The target, an ArsR family transcriptional regulator from Halobacteria: MRFKLLPEPPESLDVVADARRAVPLVPASEDDCTARLLRRLDFPSRDVARTWLTFLRALELVSETPSGFVREPTEPTPEHLRSAFERRIYGAREVLDSLETDESRTVDDVFAEFEDRVPVWETHRAAGDWRDVWRERVERIVEWAVLLDLAAERDEGYVRVERSGSPRRRA

The starting design, a 72-residue minibinder: MSYLEMNYEQFLALKAELEREFEEYLDENPKYRDPARRREAKRIFYARIQREYNAFRDYRRANGLGDLPPLQ

Predicted complex (target, then binder):
């Protein structure tokens, strides 16, 4: 894959906080970080732990330096996580923009609209493989969006959650 | 950005918590049984703490939240 994979959404954001704390406060190698993630979070494989490390970096909870990965010292707020998810996760903004506040849309509905946005090099793989991969990614984006209170599950699909608070201004 | 609005005492509490966790990390990692590696890790950790404090102080100054003393 040329894009970063998403981990399966956990049952709560506490797992995100625990995963962040597994990354040391001084730079450590990828191998050290994945080993700590594997042990502390009881992940089923090192591949899953590596996916989480990449995800933590994407959420700006971890930085990569020439000397390795290091935990960002600031505790993330729910608003930080939502903002980073929308800015840093490939496809997240587009998926969220396709959701409606007053009408539910299925993952298939969202994927159909998203299909044009798949990177061209990904579509040159075996045709069935790339659609299945990217539909799965759209599904995970929606599920993460629900966990982050950016979307909500309904009987026949998902809706966009309207935030009454202070939307983040573009920087 | 909400953490940047904490007061000085809250920042010191965060620093103390991070220090405790960092010492535990050094104690559990065989790499840091080497005193030179342990000293270097501590230097890096405290340099990062200082950088965070400087950002915290700059944020407070920019938002009229008062001046802060040098970090101990």

The site centred on a target loop carrying Pro24, Leu25 and Val26. It also took in the target's Val70 to Glu75 stretch and a charged helical patch of Asp32, Arg36, Arg39 and Arg40. The binder faced it mainly with two helices. All structures and effects on binding here were computed, not measured.

The first variant had tryptophan in place of Ile44, a residue of the binder's second helix that rested against target Val26. The edit was predicted to be binding-neutral and was not kept. The indole reached target Pro27 and Val70 as well as Val26, while binder Arg48 shifted from target Val70 to Pro73. The broader contact apparently brought no net benefit.

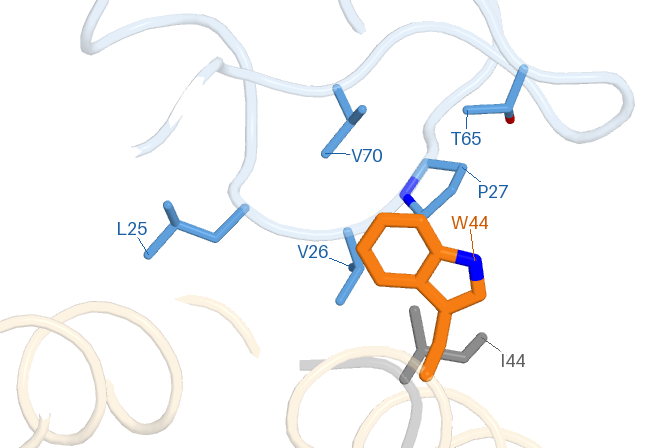
Tryptophan (orange) in place of binder Ile44 (gray), with target Leu25, Val26, Pro27, Thr65 and Val70 in blue. Throughout, dashed lines are the polar contacts of just the one model drawn; the text counts only contacts that most of the models share.

Next came valine in place of Ile44, the same neighbour of target Val26. Predicted binding was on par with that of the working design, so isoleucine stayed. Valine still touched Val26, suggesting that a small hydrophobic side chain was enough here.

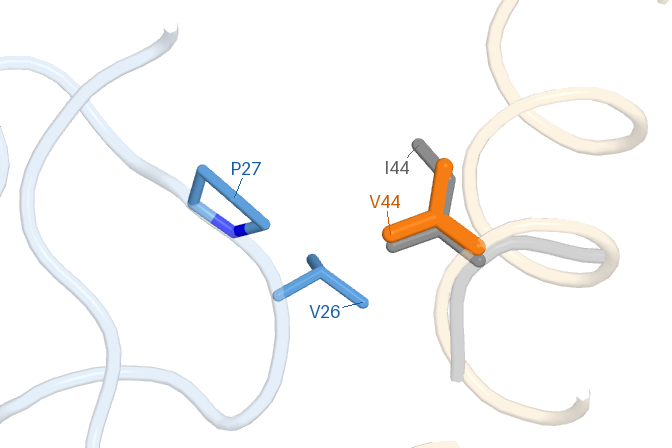
Valine in place of binder Ile44, beside target Val26 and Pro27.

On the binder's first helix, tyrosine in place of Phe22 altered a ring that lay against target Leu25 and Val26. The computed verdict was severe impairment, and the edit was dropped. No reliable bound arrangement emerged, leaving no contacts to interpret. Possibly the added hydroxyl had no room against the target loop.

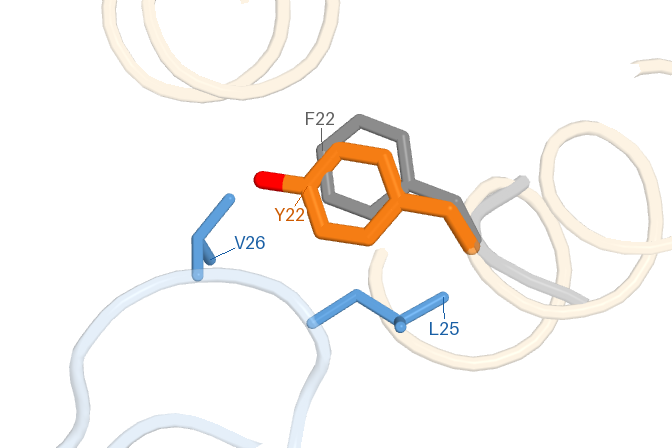
Tyrosine in place of binder Phe22, overlaid on the earlier pose with target Leu25 and Val26.

Arginine in place of Glu28 reversed the charge of a first-helix residue that formed a salt bridge with target Arg36. The design became a far weaker binder in the prediction, so glutamate stayed. The variant could not be placed on the target with confidence, but repulsion from the arginine-rich patch was a plausible cause.

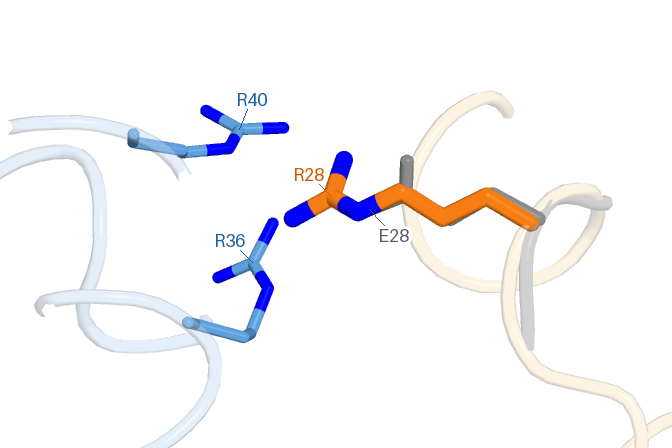
Arginine in place of binder Glu28, overlaid on the earlier pose with target Arg36 and Arg40.

Glycine in place of Leu18 removed a first-helix side chain that leaned on target Leu25. This was neutral for modelled binding and was not carried forward. Glycine hardly reached Leu25, but binder Tyr3 picked up target Pro73 and binder Phe45 picked up target Val26, which may have compensated.

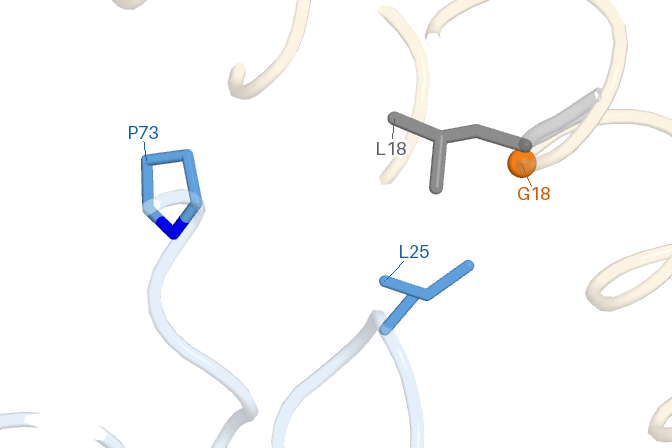
Glycine in place of binder Leu18, with target Leu25 and Pro73.

Serine in place of Phe45 changed another partner of target Leu25, this time on the second helix. Predicted binding was far worse than that of the working design, and phenylalanine stayed. The prediction gave no dependable complex. A small polar side chain probably could not replace the ring's hydrophobic cover over Leu25.

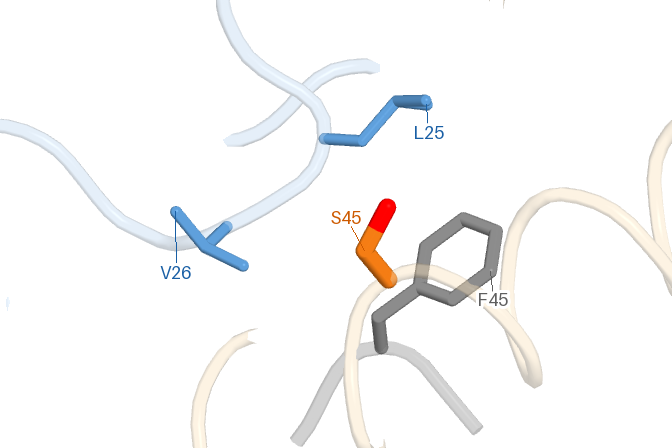
Serine in place of binder Phe45, with target Leu25 and Val26.

Asparagine in place of Phe22 put a short amide where the ring had met target Leu25 and Val26. The predicted verdict was improvement, and this became the working design. Asn22 kept only the Leu25 contact, while binder Tyr25 took up target Val26 and binder Glu28 added a salt bridge to target Arg39. The smaller residue may have let the first helix settle more favorably.

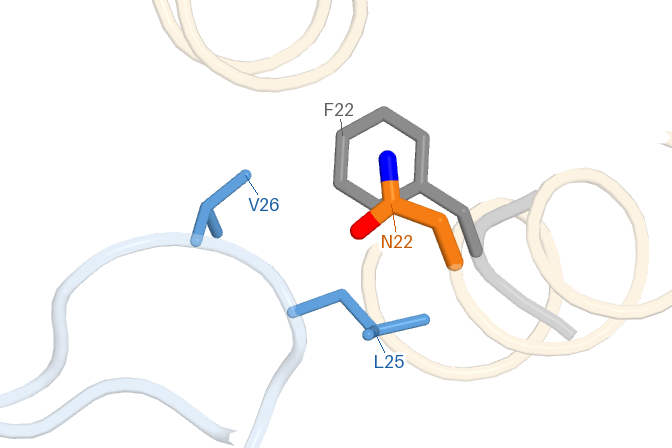
Asparagine in place of binder Phe22, with target Leu25 and Val26.

Glutamine in place of Asn22 then lengthened the side chain touching target Leu25 by one methylene. The modelled binder became much weaker, so asparagine was retained. Gln22 only grazed target Leu25 and Val26. Since the larger phenylalanine had been tolerated, exact shape seemed to matter more than size or polarity alone.

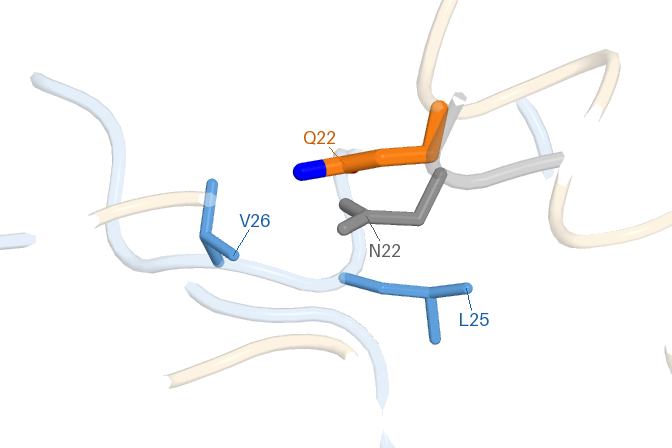
Glutamine in place of binder Asn22, with target Leu25 and Val26.

Tyrosine in place of Leu14 changed a first-helix residue that only brushed target Pro73. The edit was a predicted gain for binding and joined Asn22 in the working design. Tyr14 itself still made only a glancing contact, although binder Tyr3 now sat against Pro73. The benefit may have been indirect, and the contacts did not fully explain it.

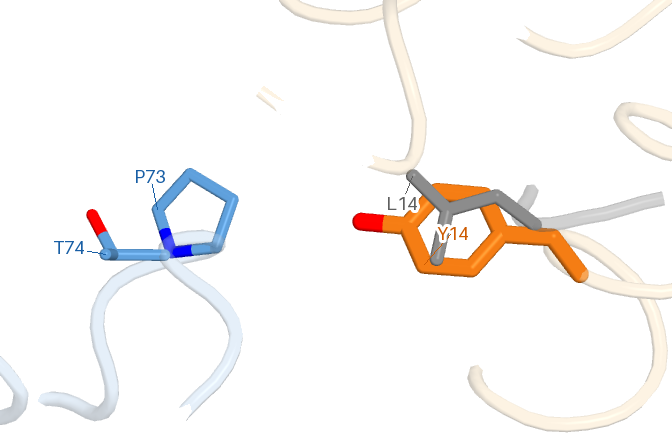
Tyrosine in place of binder Leu14, near target Pro73 and Thr74.

Tyrosine in place of Glu24 replaced the first-helix carboxylate that paired with target Arg40. Computed binding was level with that of the working design, which stayed as it was. Tyr24 found no consistent partner on the target, while binder Glu21 gained contact with target Leu25. That salt bridge therefore looked dispensable.

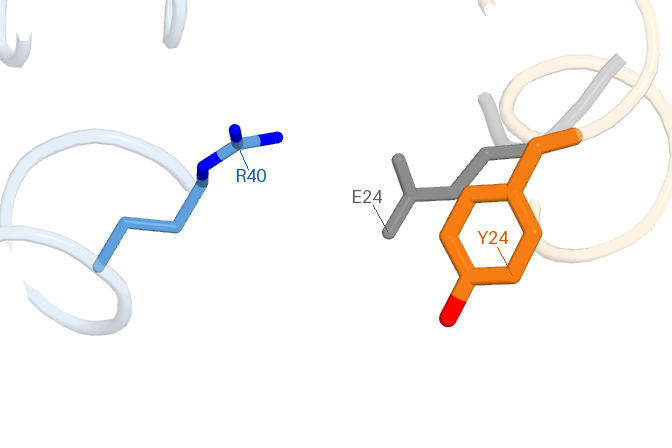
Tyrosine in place of binder Glu24, with target Arg40.

Tryptophan in place of Leu18 enlarged a side chain lying against target Leu25. With it, the prediction was impaired binding, and leucine stayed. Trp18 touched both Leu25 and Pro73 of the target, and binder Lys31 gained a salt bridge to target Asp32, but binder Ile44 lost target Val26. As glycine had been tolerated earlier, the likely problem was bulk shifting the binder on the loop.

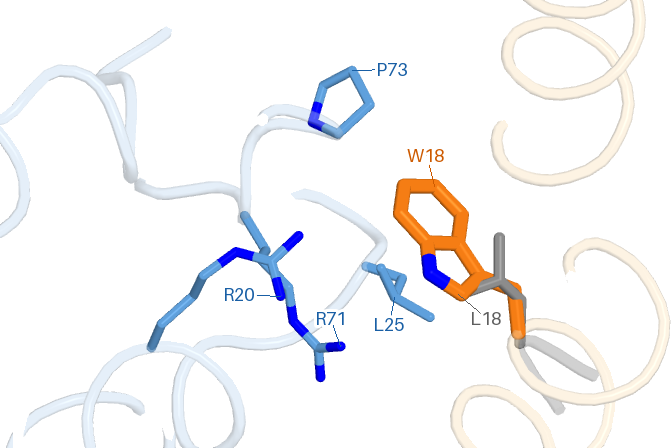
Tryptophan in place of binder Leu18, with target Arg20, Leu25, Arg71 and Pro73.

In the binder's N-terminal loop, arginine in place of Ser2 extended a residue that scarcely reached target Glu75. The binder was predicted to become neither tighter nor weaker, and the edit was set aside. Arg2 lay against Glu75 with no salt bridge evident. A contact so near the presumably mobile chain end may have been worth little.

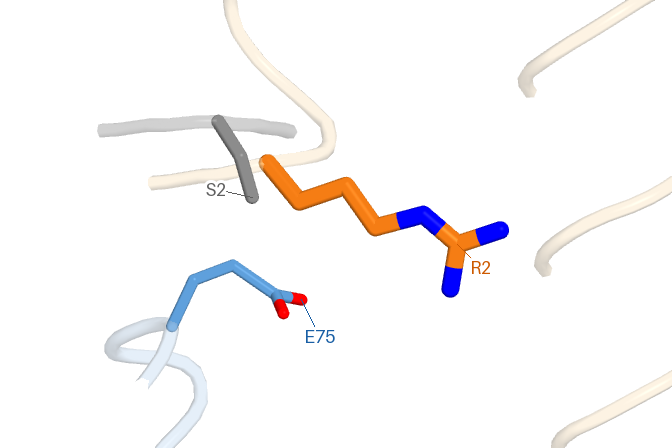
Arginine in place of binder Ser2, with target Glu75.

Tryptophan in place of Glu28 removed a charge that by then paired with both Arg36 and Arg39 of the target. The edit was computed to be binding-neutral and was not adopted. The indole spread across target Asp32, Ala35 and Arg36, while binder Tyr25 lost its hydrogen bond to Asp32. Packing probably offset the lost polar contacts, which suggested that arginine's earlier failure here owed more to its positive charge than to losing glutamate.

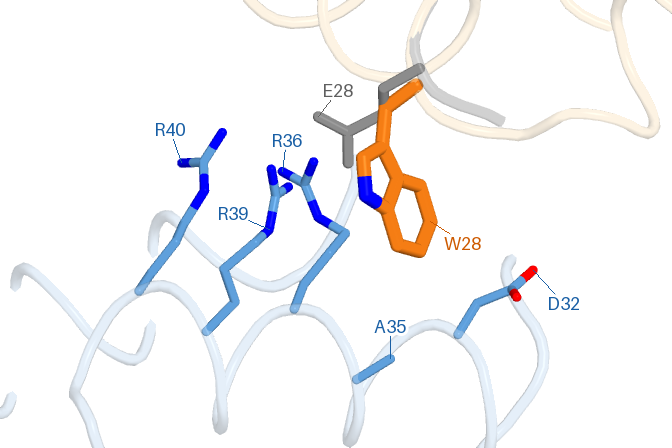
Tryptophan in place of binder Glu28, with target Asp32, Ala35, Arg36, Arg39 and Arg40.

Phenylalanine in place of Asn29 changed a binder loop residue that hydrogen-bonded to target Asp32. Expected binding about matched that of the working design, so asparagine stayed. The ring rested on target Asp32 and Arg36, and binder Glu28 and Lys31 gained salt bridges to target Arg40 and Asp32, respectively. Binder Tyr25 again lost its hydrogen bond, so gains and losses apparently cancelled.

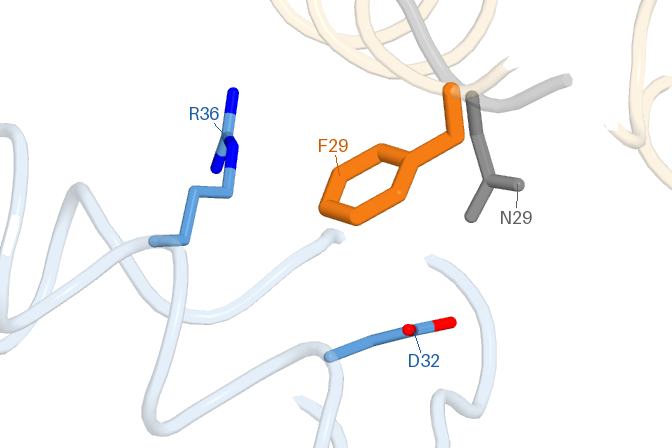
Phenylalanine in place of binder Asn29, with target Asp32 and Arg36.

Valine in place of Arg48 shortened a second-helix side chain that hydrogen-bonded to the backbone of target Leu25 and Arg71. The modelled verdict was a large impairment, and arginine was kept. Val48 touched target Pro73, binder Tyr3 moved from there to target Thr74, and binder Tyr14 and Glu52 formed new hydrogen bonds to the same stretch. These seemingly could not replace a long hydrogen-bond donor linking two segments of the target.

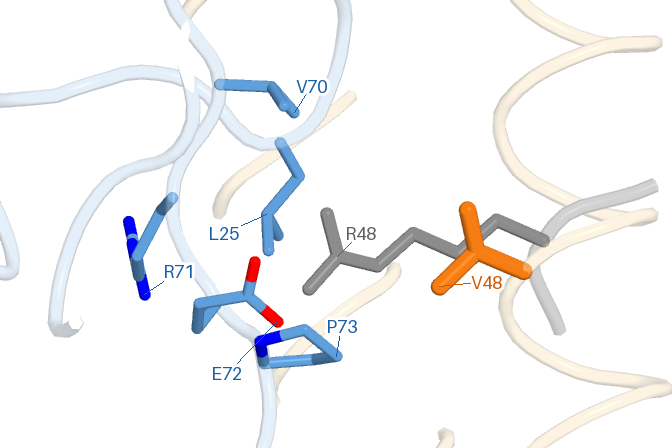
Valine in place of binder Arg48, with target Leu25, Val70, Arg71, Glu72 and Pro73.

The best design overall carried asparagine in place of Phe22 and tyrosine in place of Leu14. It was predicted to bind far better than the start, with a confidently modelled interface.

Its sequence: MSYLEMNYEQFLAYKAELERENEEYLDENPKYRDPARRREAKRIFYARIQREYNAFRDYRRANGLGDLPPLQ

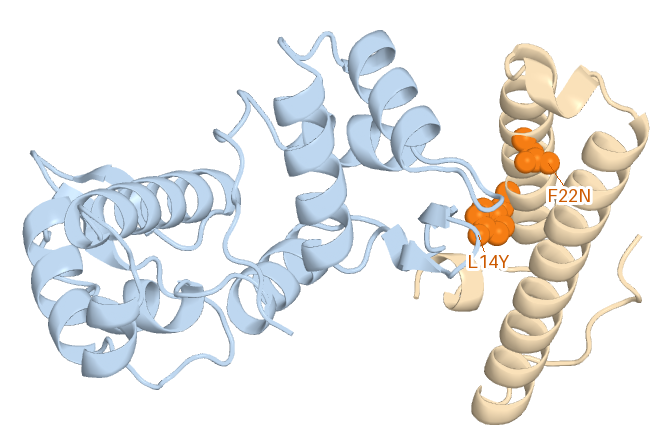
The whole final complex, with the target in pale blue, the binder in pale orange and the side chains that differ from the start as orange spheres.

Taken together, the predictions favored hydrophobic cover over the target's Pro24 to Val26 loop, with polar contacts around it. On the binder, the clearest needs were a large nonpolar side chain like Phe45 against target Leu25 and a long donor like Arg48 reaching the target backbone, though each was tested with only one replacement. Binder position 22 was selective, favoring asparagine over phenylalanine and both over tyrosine or glutamine. Tyrosine was preferred to leucine at position 14. Binder Tyr25 touched both the loop and the charged patch, and binder Glu21 paired with target Arg71, but neither was varied.

Elsewhere on the binder, the predictions allowed small or large hydrophobic residues at position 44 and either glutamate or tryptophan at 28, and were indifferent to the edits at 2, 24 and 29. They argued against a positive charge at 28 facing the target's arginines, tryptophan's bulk at 18, and cutting back the side chains at 45 or 48.